Sequence edits in a minibinder against a HipA N-terminal domain-containing protein

The target, a HipA N-terminal domain-containing protein from Actinomycetes (possibly a single domain of it), had the sequence: MTRTLLVHLEGVLAGTLSMSSGGTLSFEYDEDYRSGPDPTPLSLSMPLATRRHKQRAVLPFVQGLLPDNVQALEAMARTFQVSARSPFALLEHIGHDVAGALQLVRPGEPSEDAAADRSSR

The starting design, a minibinder of 76 residues, had the sequence: MSRREELEELVDSVGRSGNYKKYVEQFLGFNPDSDTPKELLDIIDEKLSIPTPAKTEVNRLAFRRTVRRYLRKLEQ

Modelled complex:
């Protein structure tokens, strides 16, 4: 059972983050994004020249979107009733609010609605 | 604070928050000027050359893309 999150940079689809049933992460850049105007990697450790990135590059990137503090991660995990050891499961719940420029959303969820909710204070 | 220091603080603030659309409208849309976006690109590239947390890095990369697009429009 493979789970996916659509990754947007400033509202533009940049690629797809996937997790295998075994919990292994991968990321694939969207081809229209890579070939479009002003393409930008999500990380200098995940260059655009490589379309598909595997666990070794993807895990540190995804972990870096989450708080460093173990207590904060465990509090989040309790709130969302997921494993604190699954960055993907956490991102399924908080992906709309991880870096400001970056939104991770479940397939079928519009990223614009999540951004509009954040703009209301 | 000098102009360069103000731009560096802007880049630092964007790296922390990712919120730069308001600043782009204020700095780049207020008065068409190719020097400001060039200076911003220099500052962003300097900060990207130093290892940074993933949140900060992706926000800077997104900002750099937006500044590059703006500069390209000015120079057409």
């Amino acid at each position: 059972m493979t789970r996916t999150l659509l990754v947007h940079l400033e509202g533009v689809l940049a690629g797809t983050l996937s997790m295998s049933s075994g919990g292994t992460l991968s990321f694939e850049y969207d081809e229209d994004y890579r070939s479009g105007p002003d393409p930008t990697p999500l990380s200098l450790s995940m260059p655009l020249a490589t379309r598909r990135h595997k666990q070794r590059a993807v895990l540190p990137f995804v972990q870096g979107l989450l708080p460093d503090n173990v207590q904060a991660l465990e509090a989040m995990a309790r709130t969302f009733q997921v494993s604190a050891r699954s960055p993907f499961a956490l991102l399924e719940h908080i992906g709309h609010d991880v870096a400001g420029a970056l939104q991770l959303v479940r397939p079928g969820e519009p990223s614009e609605d999540a951004a509009a909710d954040r703009s209301s204070r | 604070m000098s102009r360069r220091e103000e731009l560096e603080e802007l880049v630092d603030s964007v790296g922390r928050s990712g919120n730069y659309k308001k600043y782009v409208e204020q700095f780049l849309g207020f008065n068409p000027d190719s020097d400001t976006p060039k200076e911003l690109l220099d500052i962003i590239d300097e900060k990207l050359s130093i290892p940074t947390p993933a949140k900060t890095e992706v926000n800077r990369l997104a900002f750099r893309r937006t500044v590059r697009r703006y500069l390209r429009k000015l120079e057409q």

The site combined hydrophobic target residues, including L9, L42, L44 and L65, with exposed loop backbone and the acidic E10 and D38. The starting binder met it mainly through its fourth helix. Binder A54 and K55 lay against target G64 and L65, binder E57, V58, L61 and R65 followed the target loop from D38 to L44, and binder R69 and R72 reached target D38. Binder N59 hydrogen-bonded to the backbone of target A99 and A101, and binder A62 touched target L9. Outside this helix, binder Y20 and K21 engaged target E10.

All structures and effects on binding described here were computational predictions, and none was measured. Each mutant was made from the current lead, the best binder design up to that point, and compared with it.

1. K55R replaced a fourth-helix lysine that rested against target L65. The mutant was predicted to perform better than the starting design and became the current lead. R55 kept the L65 contact and hydrogen-bonded to the backbone of target L66, while its own backbone bonded to that of target G64. Binder A54 and L61 gained contacts with target F61 and L44, respectively, although backbone bonds to target A99 and D38 were lost. Arginine's longer reach and additional hydrogen-bond donors probably suited the exposed carbonyls here.

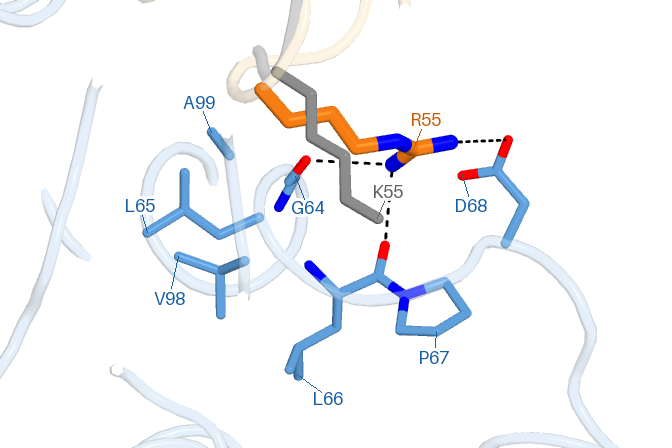
K55R beside target G64, L65 and L66, with the old side chain in gray, the new one in orange and target residues in blue. The close-ups each come from a single predicted structure, whose polar contacts are dashed; a bond that most other predictions lack is treated as absent in the text.

2. E57H changed a fourth-helix glutamate that hydrogen-bonded to target S43 and the backbone of L44. When it was modeled, the complex was destabilized, and the edit was dropped. The binder shifted, and H57 bonded to the backbone of target P41 while touching L42 and L44. Histidine apparently could not reproduce the way the carboxylate held this loop.

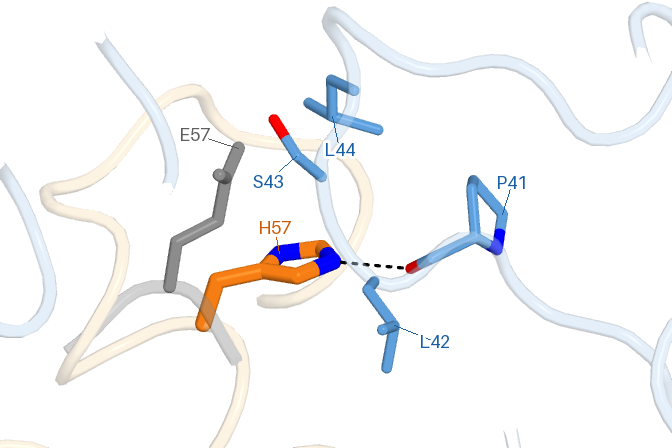
E57H beside target P41, L42, S43 and L44.

3. L48V and E57D shortened a third-helix leucine touching target L44 and the glutamate bonded to target S43 and L44. A large impairment was predicted, and neither edit was kept. V48 still reached target L44, but D57 made no lasting contact. Aspartate, with the same charge but one methylene fewer, was probably too short, though L48V may have contributed.

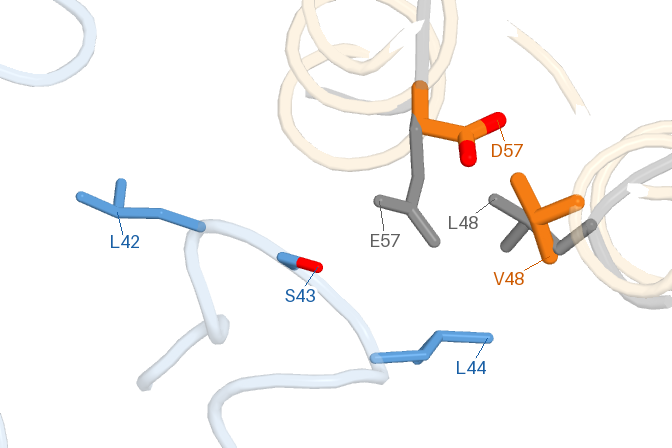
L48V and E57D near target L42, S43 and L44.

4. R55K reverted the arginine that engaged target G64, L65 and L66, while V58I enlarged a fourth-helix valine lying against target L42 and L102. Binding was expected to go down, so the current lead stood. I58 added a contact with target L9, whereas K55 bonded to the backbone of target L65 in place of G64 and L66. Given the first mutant, the reversion could explain the decline, leaving the effect of isoleucine unresolved.

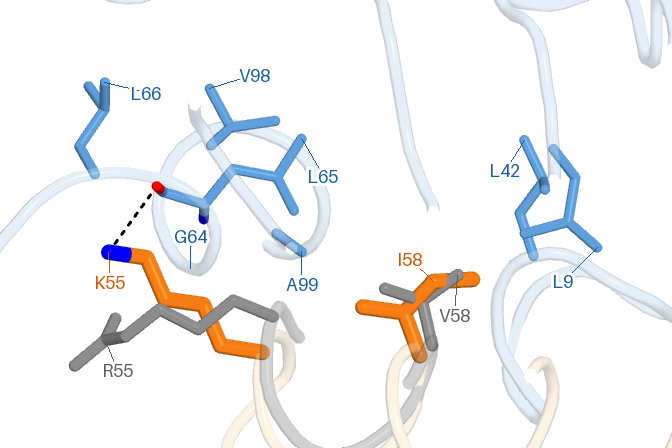
R55K and V58I with target L9, L42, G64, L65 and L66.

5. T36V altered a third-helix threonine with no persistent target contact, and N59Q lengthened an asparagine bonded to the backbone of target G100 and A101. The pair was computationally classed as strongly affinity-reducing and was discarded. The binder could no longer be placed reliably. A longer amide may have overshot its backbone partners, but the edits were not tested separately.

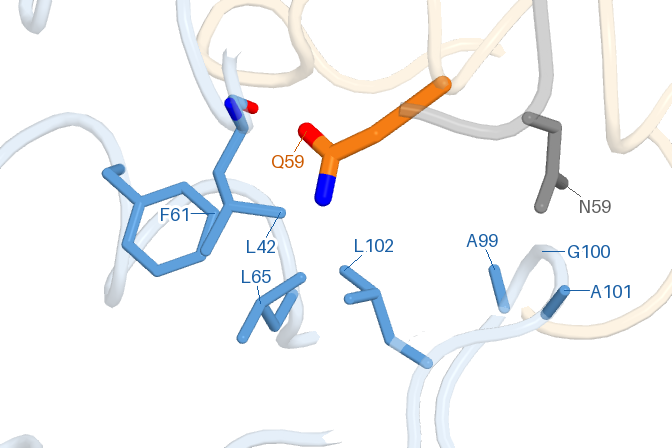
N59Q near target A99, G100, A101 and L102.

6. R55Q put a neutral amide in place of the arginine at target G64, L65 and L66. Following this edit, the modeled complex showed greatly impaired binding, and arginine was retained. No dependable binding geometry emerged. Since both lysine and arginine had supported an interface, length, positive charge or both probably mattered here.

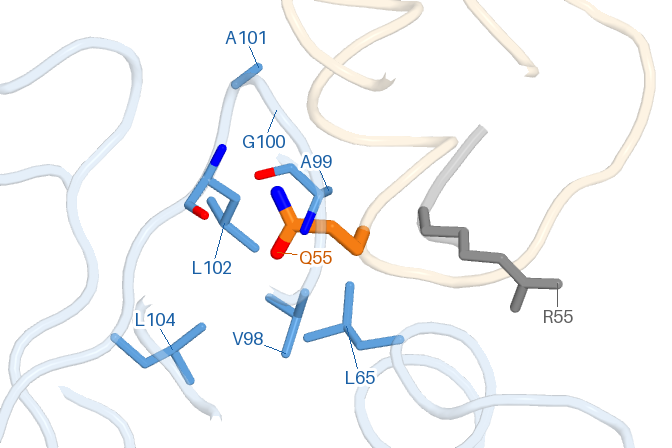
R55Q overlaid on the earlier design's pose, near target L65, V98 and A99.

7. S17T changed a first-helix serine that grazed target G100, and L61F enlarged a fourth-helix leucine seated on target L42, S43 and L44. The mutant was predicted to perform far worse than the current lead and was rejected. T17 remained marginal. Binder F61 spread onto target T40 and P41 as well, but binder L48, R55 and V58 lost contacts with target L44, G64 and L42, respectively. The ring may have displaced its neighbors, although its effect was not isolated.

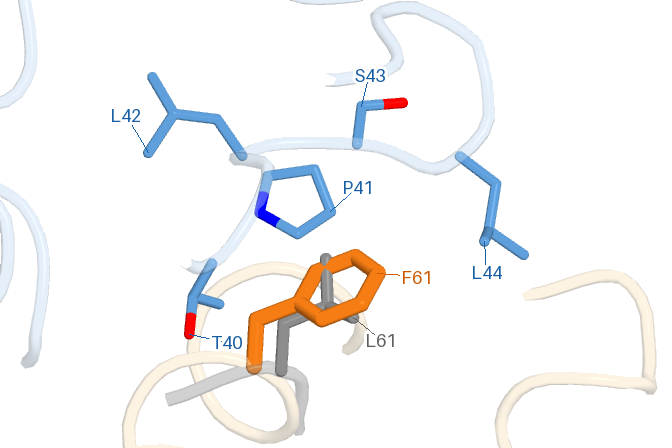
L61F against the target loop from T40 to L44.

8. Y20E replaced a loop tyrosine that lay against target E10 and hydrogen-bonded to it. In the model, the complex was severely destabilized, and the edit was dropped. The binder's position became uncertain. The likely causes were the loss of aromatic packing and a new negative charge beside the target's glutamate.

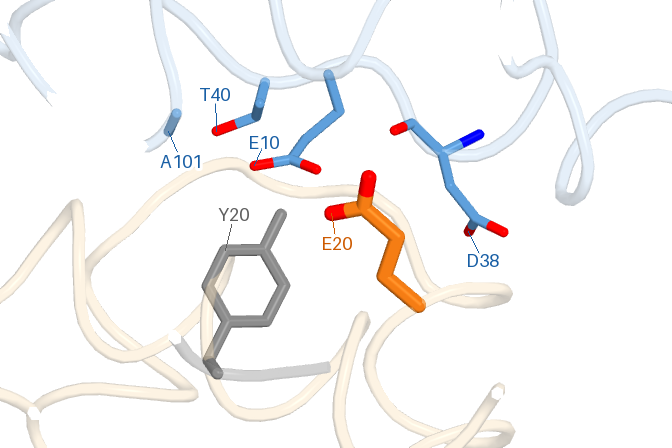
Y20E overlaid on the earlier design's pose, near target E10, D38, T40 and A101.

9. L61K introduced a charge where leucine had contacted target L42, S43 and L44. The prediction was a large impairment, so leucine stayed. No trustworthy arrangement of the complex was found. Lysine would presumably have had to shed water against a largely nonpolar patch without a compensating salt bridge.

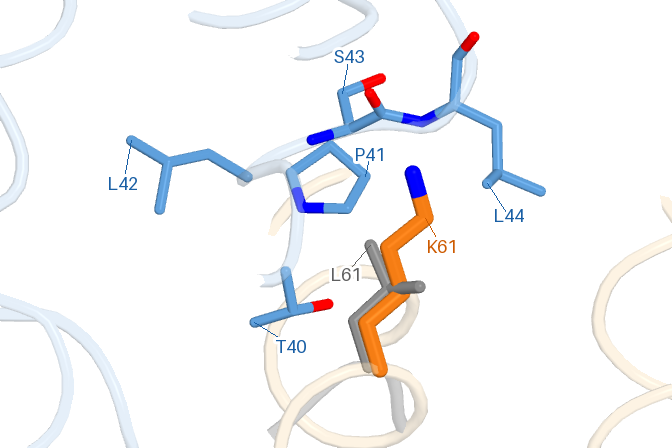
L61K overlaid on the earlier design's pose, beside target T40 to L44.

10. P53E changed a loop proline that skimmed target G64, and R65S shortened a fourth-helix arginine lying on target D38 and T40. Binding was expected to fall sharply, and both edits were left behind. The model did not settle on a binding mode. Losing proline's rigidity just before the helix, or arginine's reach toward the acidic loop, could each have been responsible.

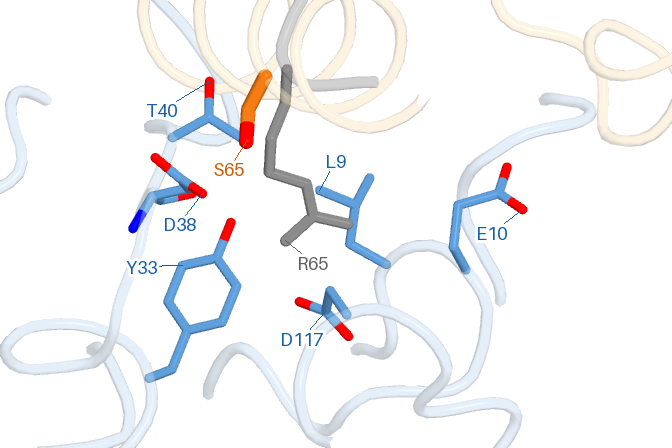
R65S overlaid on the earlier design's pose, near target E10, D38 and T40.

11. E57D again shortened the glutamate bonded to target S43 and L44, this time with R69K at a fourth-helix position in marginal contact with target D38. The mutant was classed as reducing predicted affinity and was not kept. K69 stayed marginal, D57 again lost hold of the loop, and binder L61 lost target L44. The recurrence supported the inference that aspartate lacked the necessary reach.

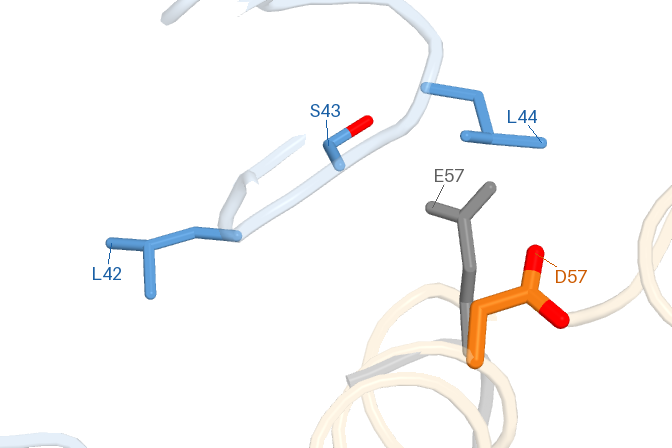
E57D beside target L42, S43 and L44.

12. Y20F removed the hydroxyl from the tyrosine bonded to target E10, while A54S added one to a fourth-helix alanine touching target F61 and G64. Following these edits, the complex showed improved predicted binding, and the mutant became the current lead. F20 still lay against target E10, without the hydrogen bond. S54 bonded to the backbones of target F61 and G64 and also touched L65, while binder R55 gained target A99 and binder L48 lost target L44. A small donor beside exposed backbone plausibly helped, but neither edit could be credited alone.

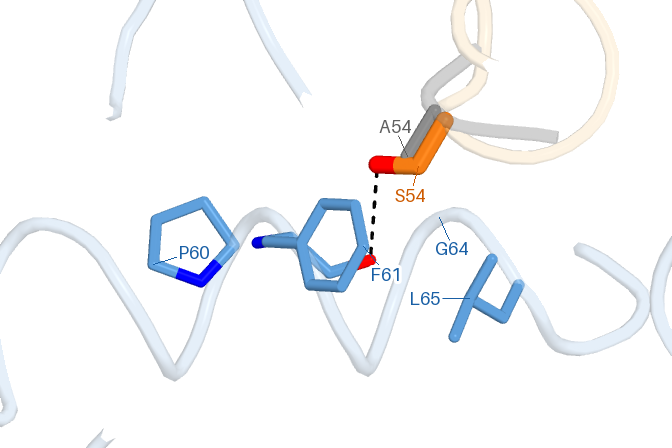
A54S beside target P60, F61, G64 and L65.

13. G18S changed a loop glycine at the fringe of target E10, G100 and A101, and R64S a fourth-helix arginine that brushed target T40 and L44. The mutant was predicted to perform far worse than the current lead and was set aside. Its placement was unreliable. Such faint contacts did not explain the loss, though the binder loop may have needed glycine's flexibility.

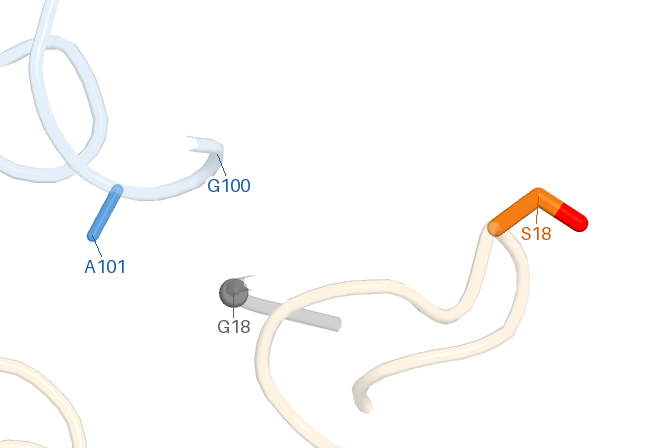
G18S overlaid on the earlier design's pose, near target G100 and A101.

14. S17D placed an acid where serine had grazed target G100, and R64F placed a ring where arginine had brushed target T40 and L44. When modeled, the complex was greatly destabilized, and the current lead was unchanged. No clear docking emerged. A charge near backbone carbonyls or a poorly accommodated ring might have interfered, but the contacts did not establish a cause.

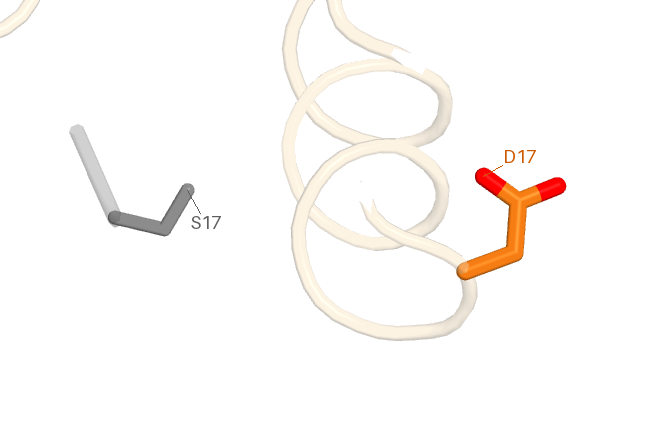
S17D overlaid on the earlier design's pose, with no target residue close enough to draw.

15. M1P and S49G altered the binder's first residue and a third-helix serine, neither in sustained contact with the target. The computed result was a large impairment, and the pair was rejected. The binder lacked a well-defined position, which the original contacts could not explain. Glycine may have weakened the third helix.

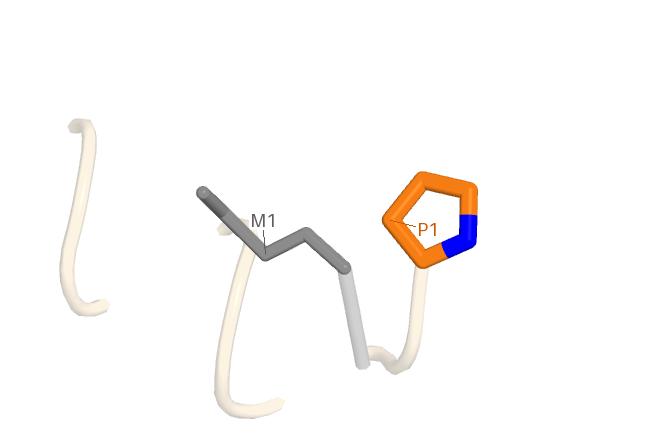
M1P overlaid on the earlier design's pose, with no target residue close enough to draw.

16. E57L substituted a nonpolar side chain for the glutamate bonded to target S43 and the L44 backbone. Binding was predicted to drop steeply, and the edit was not carried forward. No reliable complex was obtained. Leucine's side chain cannot accept hydrogen bonds, and hydrophobic packing was apparently no substitute.

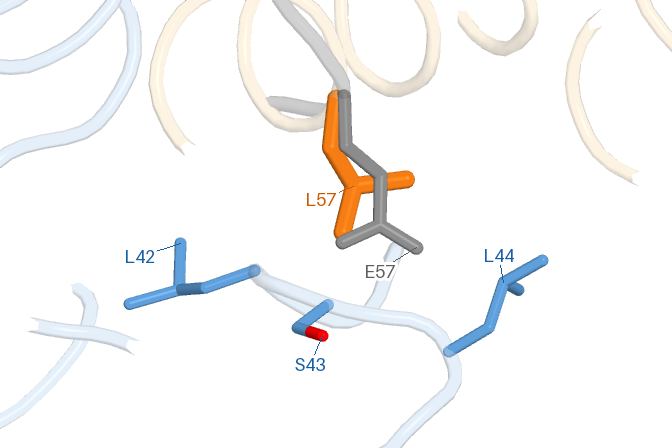
E57L overlaid on the earlier design's pose, beside target L42, S43 and L44.

17. E57R reversed the charge of the same glutamate at target S43 and L44. The prediction classed it as strongly affinity-reducing, so glutamate remained. The binding geometry was again unresolved. A bulky hydrogen-bond donor was probably mismatched to a loop that favored an acceptor of glutamate's length.

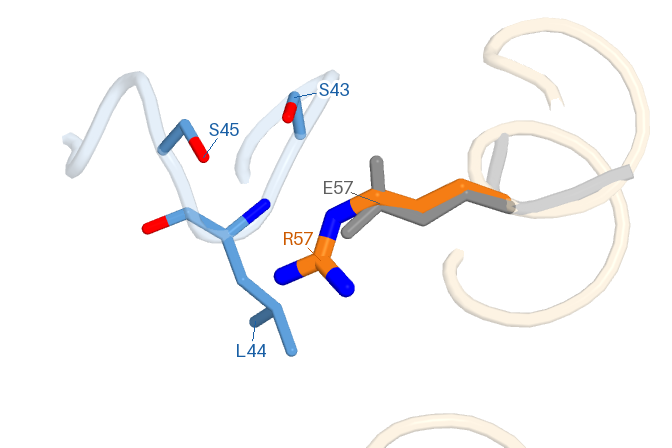
E57R overlaid on the earlier design's pose, beside target S43, L44 and S45.

18. E8Q and R60V removed charges from the first and fourth helices, at positions without lasting target contacts. Following these edits, predicted binding was essentially unchanged, and the current lead was retained. Neither Q8 nor V60 engaged the target, which probably accounted for the tolerance.

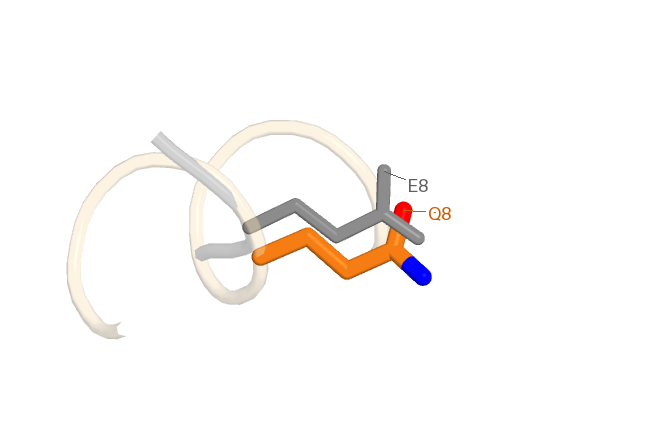
E8Q, with no target residue close enough to draw.

The best design was the twelfth mutant, which carried Y20F, A54S and K55R and was predicted to bind far better than the starting design, with a confidently modeled interface.

Its sequence was: MSRREELEELVDSVGRSGNFKKYVEQFLGFNPDSDTPKELLDIIDEKLSIPTPSRTEVNRLAFRRTVRRYLRKLEQ

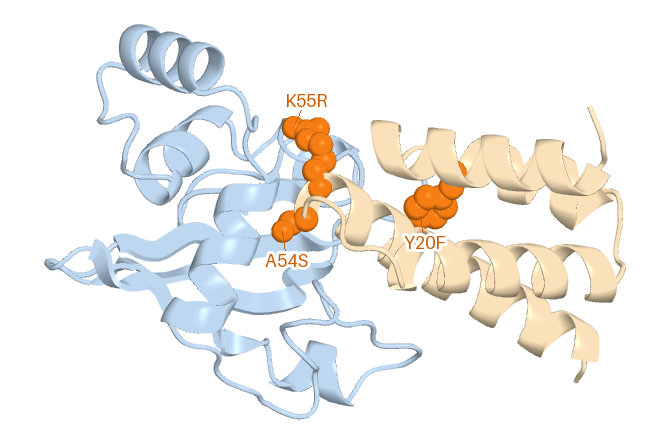
The final complex, with the target in pale blue, the binder in pale orange and the side chains that differ from the start as orange spheres.

Overall, the predictions favored a binder helix that combined hydrogen bonds to target backbone with closely fitted hydrophobic side chains. Binder position 55 favored arginine over lysine, and glutamine fared far worse. Position 57 favored glutamate for target S43 and L44, since every mutant with histidine, aspartate, leucine or arginine there lost ground. Position 61 favored leucine against target L42 to L44. Serine at binder position 54 and phenylalanine at 20 were favored as a pair, the first bonding to target backbone and the second keeping a ring against target E10.

The rest of the modeled interface relied on binder V58 and A62 against target leucines, binder N59 at the backbone of target A101, and basic residues facing the acids: binder K21 at target E10, and binder R65, R69 and R72 at target D38. The predictions argued against an acid at binder position 20 and lysine at 61 and, less certainly because the edits were paired, against a ring at 61, a longer amide at 59 or a short side chain at 65. They also favored caution away from the main contacts, where one pair of edits was tolerated but others sharply reduced predicted binding.